The binder covers a mixed helix-and-strand surface of large ribosomal subunit protein eL30, where hydrophobic side chains lie beside a loop containing proline, glycine and aspartates. It is a 64-residue minibinder that meets this surface with two helices.

Target sequence: MVAAKKTKKSLESINSRLQLVMKSGKYVLGYKQTLKMIRQGKAKLVILANNCPALRKSEIEYYAMLAKTGVHHYSGNNIELGTACGKYYRVCTLAIIDPGDSDIIRSMPEQTGEK

Starting binder sequence: GPSPEERQLILIIVALETLKEIRRRDPGGRSPEKVRRFIRELDDLIRDAREELARARAERAANQ

Computed backbone of the complex, before any changes:
């Protein structure tokens, strides 16, 4: 068949599937929106870049503790986190609100009677 | 330390594991079968990511 590399599992492919799953759900980027979602009890996971300023990190950790929101300290910097989110700008913090639904990404195929 | 590829794969795995747990704790009115399918698809992605992480770690160790 045409693509001998069709079965390869690569970081790009895996990251693309993660982004599709997240796109069907809800997330916010940035310190202000992340903190807002934590305080409203809507944030399910918060991810912090390794160069998140110490004061912001401490504040997010405090409110996340009160809201029982998980915090992941990503070992990459805000450029790497931005790239992982599919953005061309730096992302210091992000919050996942709703994990989405991978079935939505797959979409029901058109019925064969329609072509 | 871990390479940029390894760091990104670790992030992906953490995110996917967390999405799984959130859906398990809160199905949101979805059928049990729909939830199981979602979990299964995330598990497949996690497996792929873990395999790629192992390859990246082995390559880094071989180059040191």
């Amino acid at each position: 068949m045409v693509a001998a590399k069709k079965t390869k599992k690569s970081l790009e492919s895996i990251n693309s599937r993660l982004q599709l799953v997240m796109k069907s759900g809800k997330y916010v980027l940035g310190y202000k929106q992340t903190l807002k979602m934590i305080r409203q009890g809507k944030a399910k996971l918060v991810i912090l870049a390794n160069n998140c300023p110490a004061l912001r990190k401490s504040e997010i950790e405090y409110y996340a503790m009160l809201a029982k929101t998980g915090v992941h300290h990503y070992s990459g910097n805000n450029i790497e986190l931005g790239t992982a989110c599919g953005k061309y700008y730096r992302v210091c913090t992000l919050a996942i609100i709703d994990p989405g639904d991978s079935d939505i990404i797959r979409s029901m195929p058109e019925q064969t009677g329609e072509k | 330390g871990p390479s940029p590829e390894e760091r990104q794969l670790i992030l992906i795995i953490v995110a996917l594991e967390t999405l799984k747990e959130i859906r398990r704790r809160d199905p949101g009115g979805r059928s049990p079968e729909k939830v199981r399918r979602f979990i299964r698809e995330l598990d497949d992605l996690i497996r792929d990511a873990r395999e790629e992480l192992a390859r990246a770690r082995a390559e880094r160790a071989a180059n040191q």

All structures and outcomes here are computed predictions, not measurements, and real binding may differ. Each design changes one binder residue in the parent, meaning the best design up to that point.

## Design 1: Arg30

With histidine in place of Arg30, predicted association with the target deteriorates. In the parent, this loop arginine forms a salt bridge with target Asp101; the variant has no reliable placement. Histidine, shorter and mostly uncharged, probably cannot sustain the pairing.

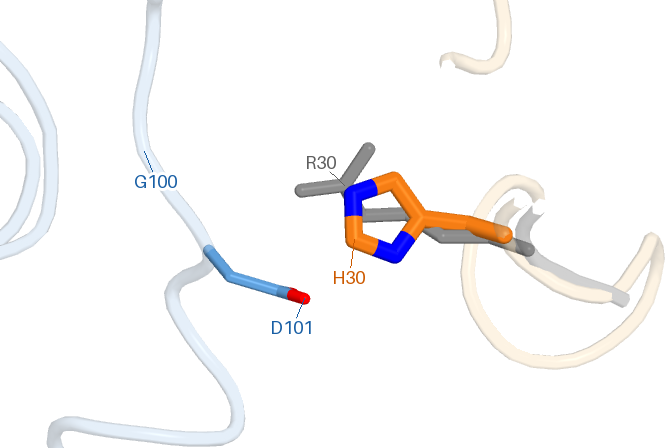
Histidine (orange) in place of Arg30 (gray), overlaid on the parent's pose, with target Gly100 and Asp101 (blue). The close-ups each come from a single predicted structure, whose polar contacts are dashed; the text goes by what most predictions agree on, which may be fewer bonds.

## Design 2: Arg30

Leucine in place of Arg30 registers as a predicted affinity loss. The binding mode is again uncertain. Leucine has no charge to offer target Asp101, so both replacements suggest that the salt bridge matters. Arg30 stays.

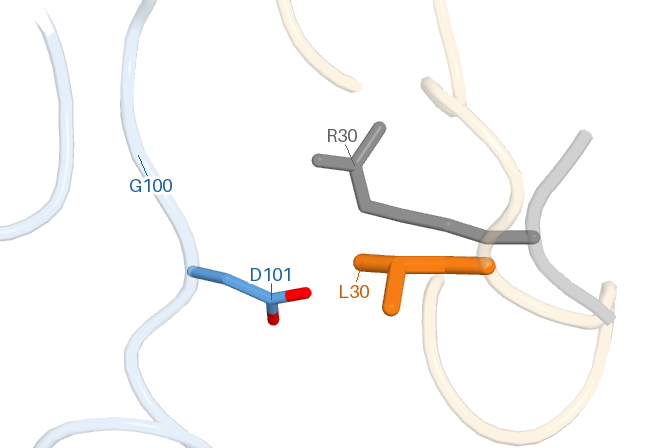
Leucine in place of Arg30, overlaid on the parent's pose, with target Gly100 and Asp101.

## Design 3: Thr18

The variant with serine in place of Thr18 is predicted to perform far better than the parent. Both side chains rest against Leu45 on a target strand. Elsewhere, binder Glu41 gains contact with target Ser102, and binder Asp48 forms a salt bridge with target Arg17. Removing a methyl group from the first helix may let the second settle more closely. This design becomes the parent.

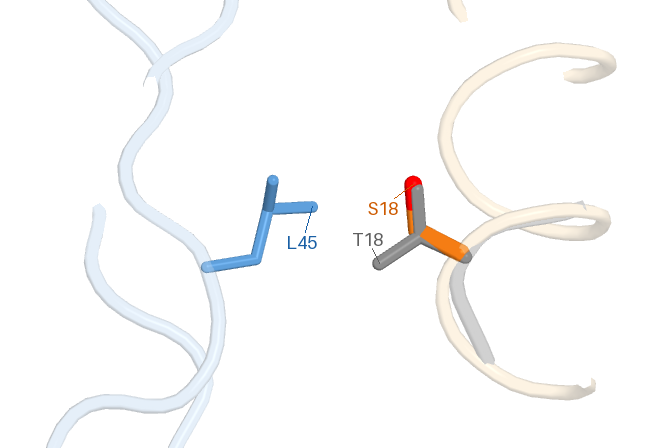
Serine in place of Thr18, with target Leu45.

## Design 4: Arg23

With alanine in place of Arg23, computed affinity falls sharply. The arginine pairs with target Asp98, lies against Pro99 and hydrogen-bonds to the Gly100 backbone. Alanine can supply neither polar interaction, which plausibly explains why the variant cannot be placed with confidence.

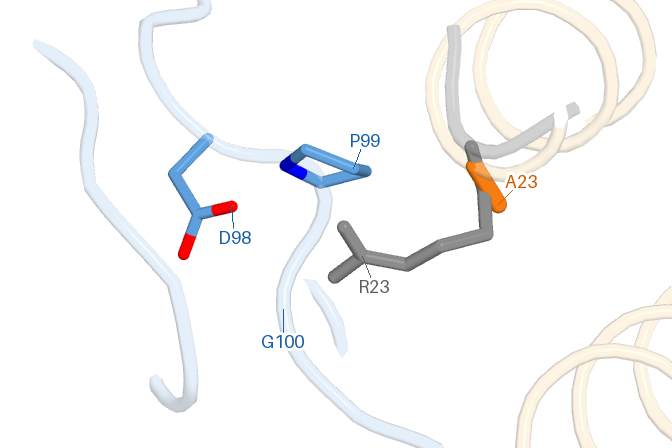
Alanine in place of Arg23, overlaid on the parent's pose, with target Asp98, Pro99 and Gly100.

## Design 5: Gln8

For leucine in place of Gln8, the result is better predicted binding. Glutamine touches target Leu11; leucine keeps that contact and also reaches target Asn15 and Ala84. A nonpolar side chain of this shape appears to fit these helical residues well. Although binder Arg37 now approaches the similarly charged target Arg106, the change is carried forward alongside Ser18.

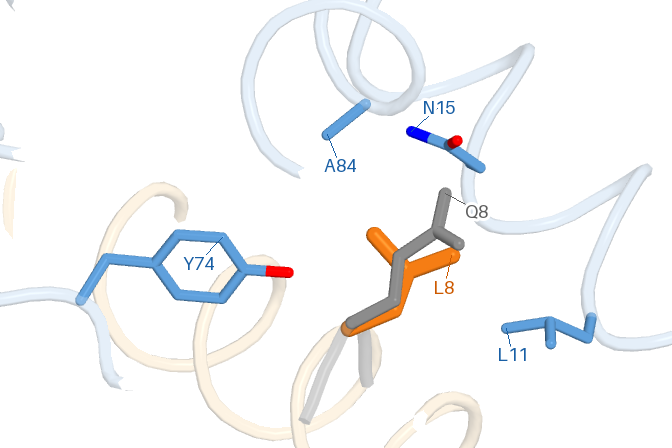
Leucine in place of Gln8, with target Leu11, Asn15, Tyr74 and Ala84.

## Design 6: Ser18

With methionine in place of Ser18, modelled association deteriorates greatly. Serine sits against target Leu45, whereas the variant finds no dependable pose. Together with the threonine comparison, this suggests little room between the binder helix and the target strand.

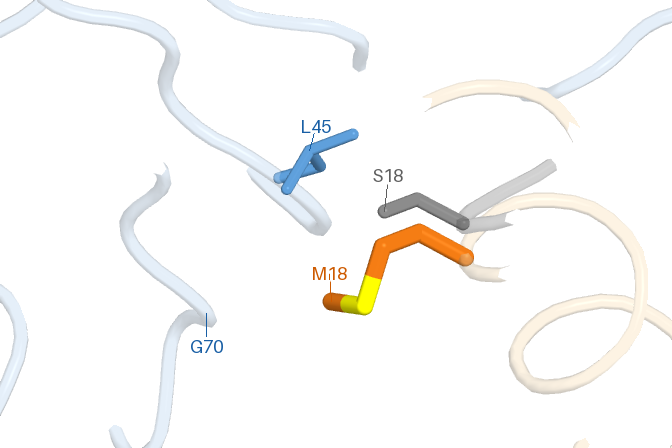
Methionine in place of Ser18, with target Leu45 and Gly70.

## Design 7: Val14

Glutamate in place of Val14 registers as an expected loss of affinity. Glutamate preserves valine's contact with target His72 and adds a hydrogen bond to it, but binder Leu8 loses touch with target Asn15. The new bond may not repay the lost packing and the cost of drawing a charge partly out of water.

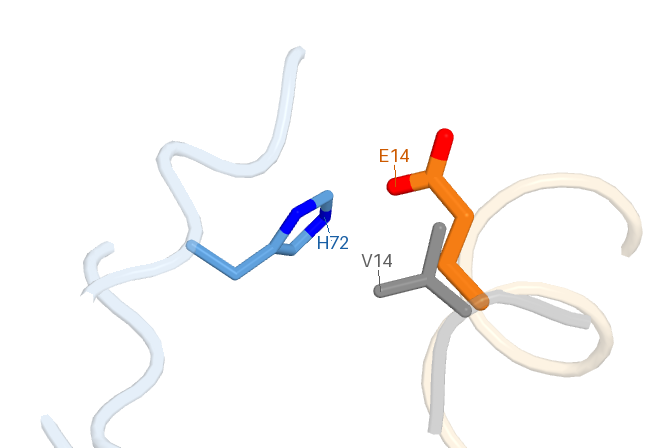
Glutamate in place of Val14, with target His72.

## Design 8: Ile12

The variant with lysine in place of Ile12 is predicted to perform far worse than the parent. Isoleucine nestles against Ile14, Asn15 and Leu18 on a target helix. Lysine would bring a charge into this largely nonpolar patch, a likely reason that no clear binding mode emerges.

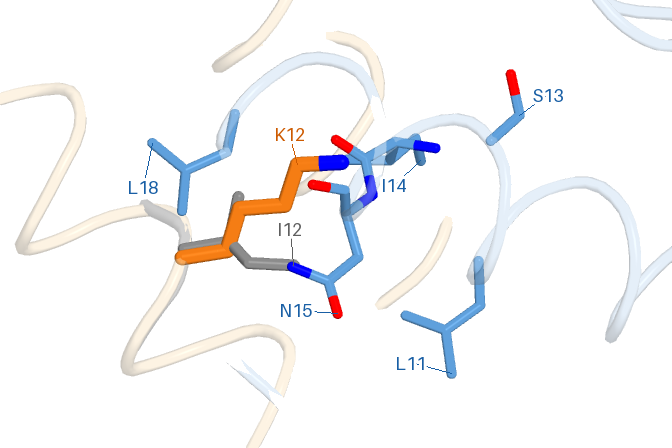
Lysine in place of Ile12, overlaid on the parent's pose, with target Ile14, Asn15 and Leu18.

## Design 9: Leu45

With glutamine in place of binder Leu45, computed affinity decreases steeply. This second-helix leucine lies against target Ile14 and Arg17, and the variant's position is unresolved. An amide is probably a poor partner for isoleucine and the hydrocarbon stem of arginine.

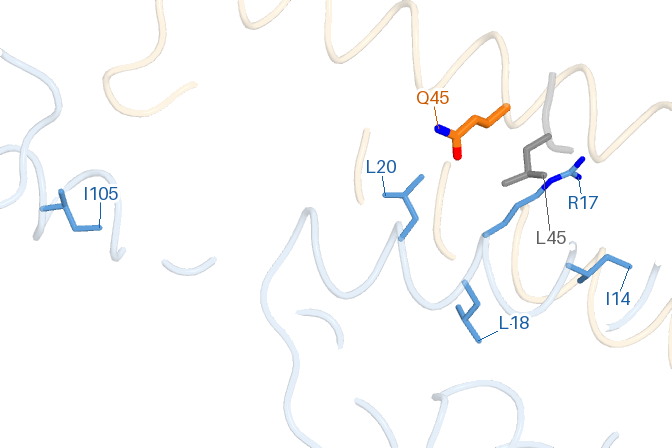
Glutamine in place of binder Leu45, with target Ile14, Arg17 and Leu18.

## Design 10: Phe38

For threonine in place of Phe38, the result is much weaker predicted binding. The ring extends from the second helix onto target Asp101 and Ser102, while threonine only grazes these and Gly100. Binder Lys34 gains contact with target Asp101, and binder Arg37 is no longer near target Arg106, but neither shift seems to make up for the missing ring.

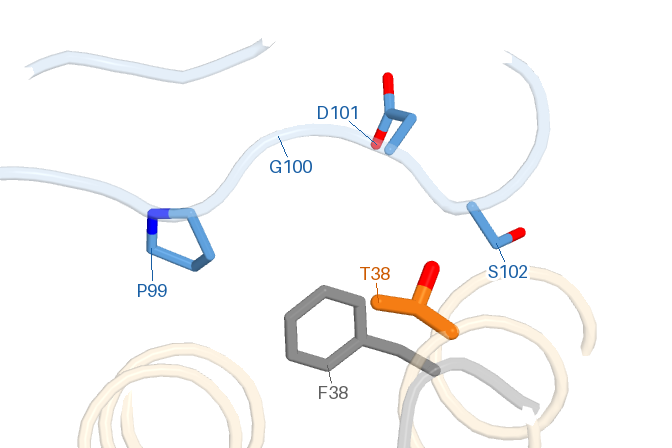
Threonine in place of Phe38, with target Pro99 through Ser102.

## Design 11: Ala49

With methionine in place of Ala49, predicted association deteriorates severely. Alanine, on the second helix, only brushes target Ile14, and the variant has no trustworthy pose. Crowding is possible, but the contacts do not explain so large a loss.

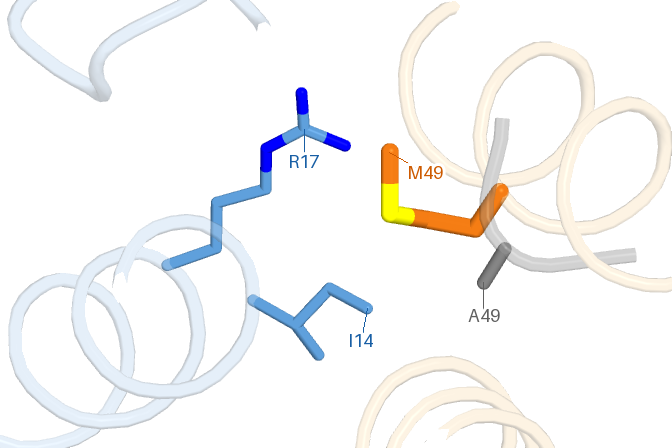
Methionine in place of Ala49, with target Ile14 and Arg17.

## Design 12: Arg23

Alanine in place of Arg23, now in the parent carrying Leu8, registers as a large predicted affinity loss. Placement is again uncertain. The added packing at binder position 8 apparently cannot replace arginine's hold on target Asp98, Pro99 and Gly100.

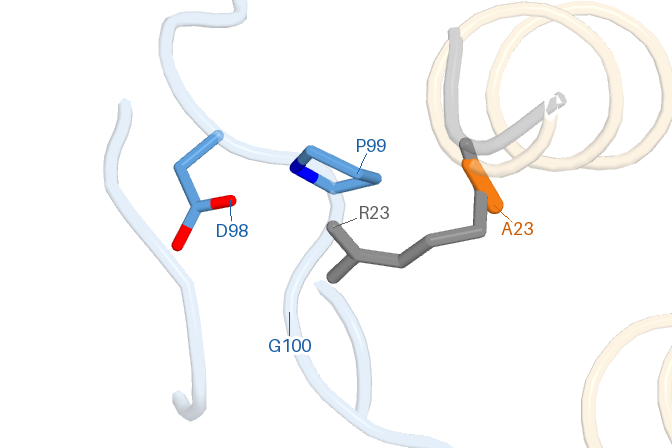
Alanine in place of Arg23, overlaid on the parent's pose, with target Asp98 through Gly100.

## Design 13: Ile22

The variant with threonine in place of Ile22 is expected to perform far worse than the parent. Isoleucine contacts target Lys44 and Pro99; the variant lacks a well-defined pose. Threonine keeps the branching but is smaller and polar, suggesting that nonpolar bulk matters here.

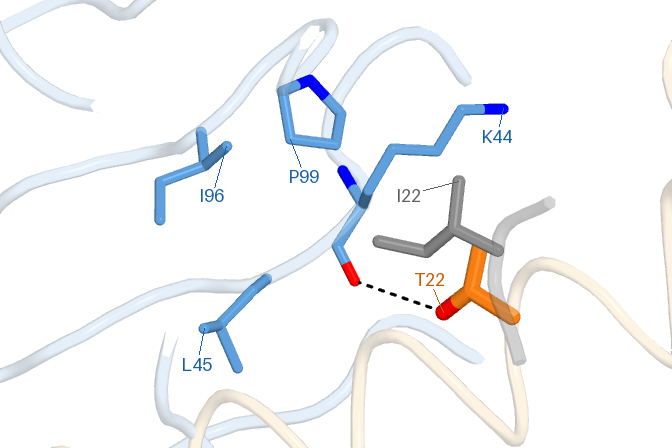
Threonine in place of Ile22, with target Lys44, Leu45, Ile96 and Pro99.

## Design 14: Arg23

With tyrosine in place of Arg23, modelled affinity drops far below the parent's. No reliable arrangement emerges. A ring could in principle cover target Pro99, but it cannot form the salt bridge to target Asp98, so bulk alone seems insufficient.

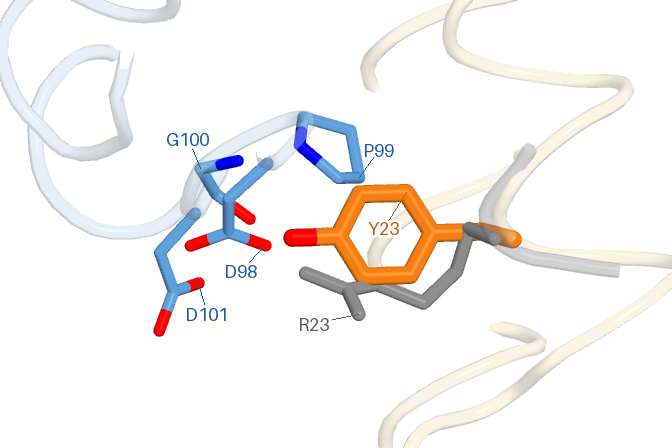
Tyrosine in place of Arg23, overlaid on the parent's pose, with target Asp98 through Asp101.

## Design 15: Leu8

For valine in place of Leu8, the result is much poorer predicted binding. Valine still touches target Leu11 but misses Asn15 and Ala84. Binder Ala15 also loses contact with target Leu18, and binder Glu41 loses its hydrogen bond to target Ser102. The shorter side chain appears to loosen the wider interface.

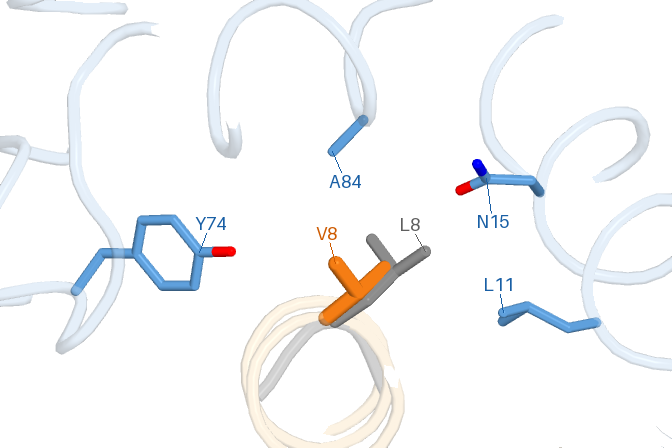
Valine in place of Leu8, with target Leu11, Asn15, Tyr74 and Ala84.

## Design 16: Leu8

With phenylalanine in place of Leu8, computed association weakens greatly. The variant cannot be positioned reliably, perhaps because its ring is too large for the space among target Leu11, Asn15 and Ala84. With valine also disfavored, shape seems to matter beyond hydrophobicity.

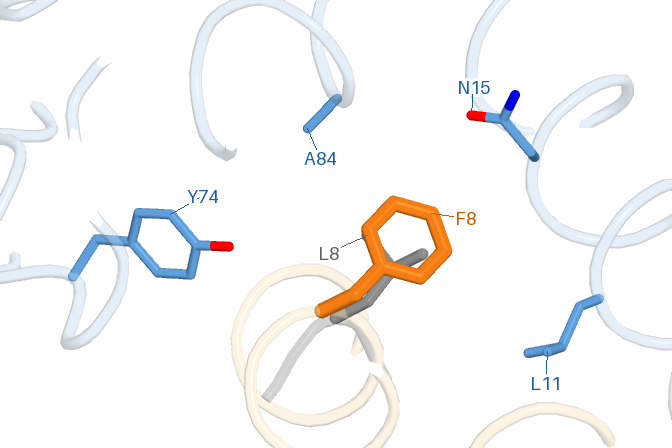
Phenylalanine in place of Leu8, with target Leu11, Asn15, Tyr74 and Ala84.

## Design 17: Leu19

Asparagine in place of Leu19 registers as a large loss of predicted affinity. Leucine rests on target Ile96 and Pro99, and the variant's binding mode is unclear. Those side chains offer an amide no hydrogen-bond partner, so burying it there is probably costly.

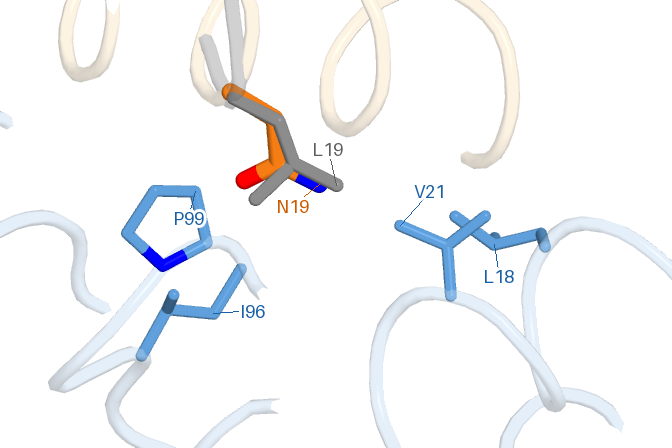
Asparagine in place of Leu19, overlaid on the parent's pose, with target Leu18, Val21, Ile96 and Pro99.

## Design 18: Ser18

The variant with isoleucine in place of Ser18 is predicted to fare far worse than the parent. Contact with target Leu45 persists, but binder Ala15 parts from target Leu18, and the hydrogen bond from binder Glu41 to target Ser102 disappears. As with threonine and methionine, extra bulk may prop the binder away from the surface.

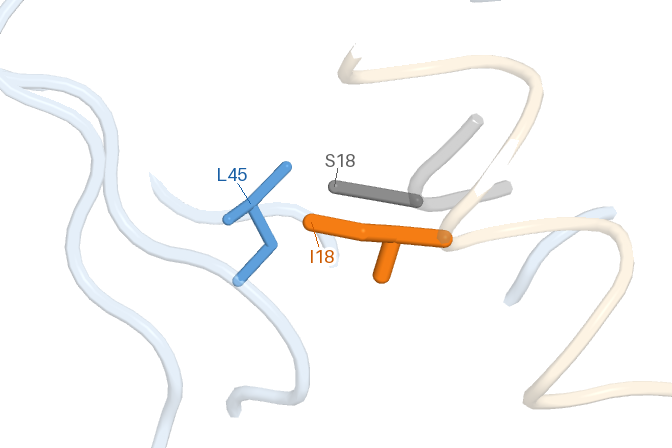
Isoleucine in place of Ser18, with target Leu45.

## Design 19: Phe38

With tyrosine in place of Phe38, predicted affinity increases over the parent's. The ring stays against target Asp101 and Ser102, and a hydrogen bond forms to the backbone of target Pro99. The added hydroxyl likely supplies a polar anchor without sacrificing packing. The change is kept.

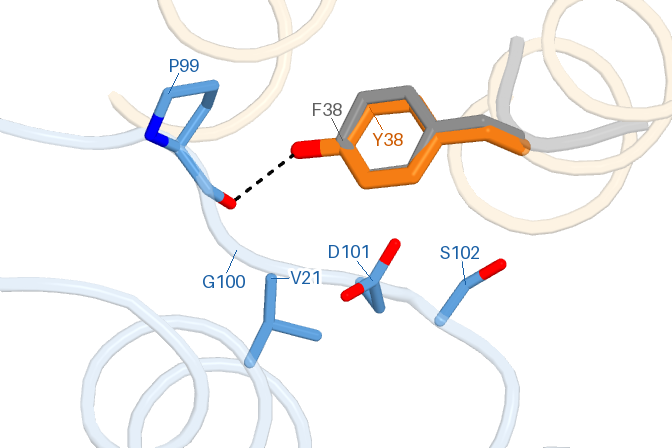
Tyrosine in place of Phe38, with target Val21 and Pro99 through Ser102.

## The resulting interface

Design 19 is the best overall and is predicted to bind far better than the starting binder. It combines leucine in place of Gln8, serine in place of Thr18 and tyrosine in place of Phe38.

Final binder sequence: GPSPEERLLILIIVALESLKEIRRRDPGGRSPEKVRRYIRELDDLIRDAREELARARAERAANQ

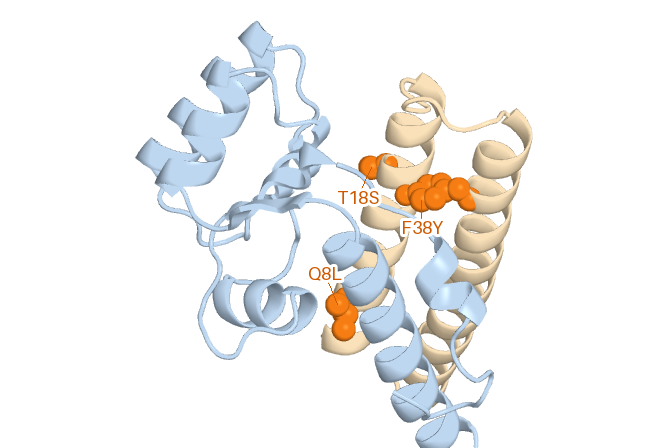
The final complex, with the target pale blue, the binder pale orange and the changed side chains as orange spheres.

The predictions favor a nonpolar binder face whose side chains match the available space. Binder Leu8, Ile12 and Leu45 cover the target helix running through Leu11, Ile14 and Leu18, while binder Leu19 and Ile22 meet target Pro99. Around the target's Asp98 to Ser102 segment, they favor specific polar partners: arginines at binder positions 23 and 30 for the aspartates, and tyrosine at 38 for both ring contact and a backbone hydrogen bond.

Small residues are preferred at binder positions 18 and 49, serine and alanine respectively. The predictions argue against adding bulk at either, exchanging Leu8 for a shorter or aromatic side chain, removing either arginine or the ring at 38, and placing polar or charged groups at binder positions 12, 14, 19, 22 or 45.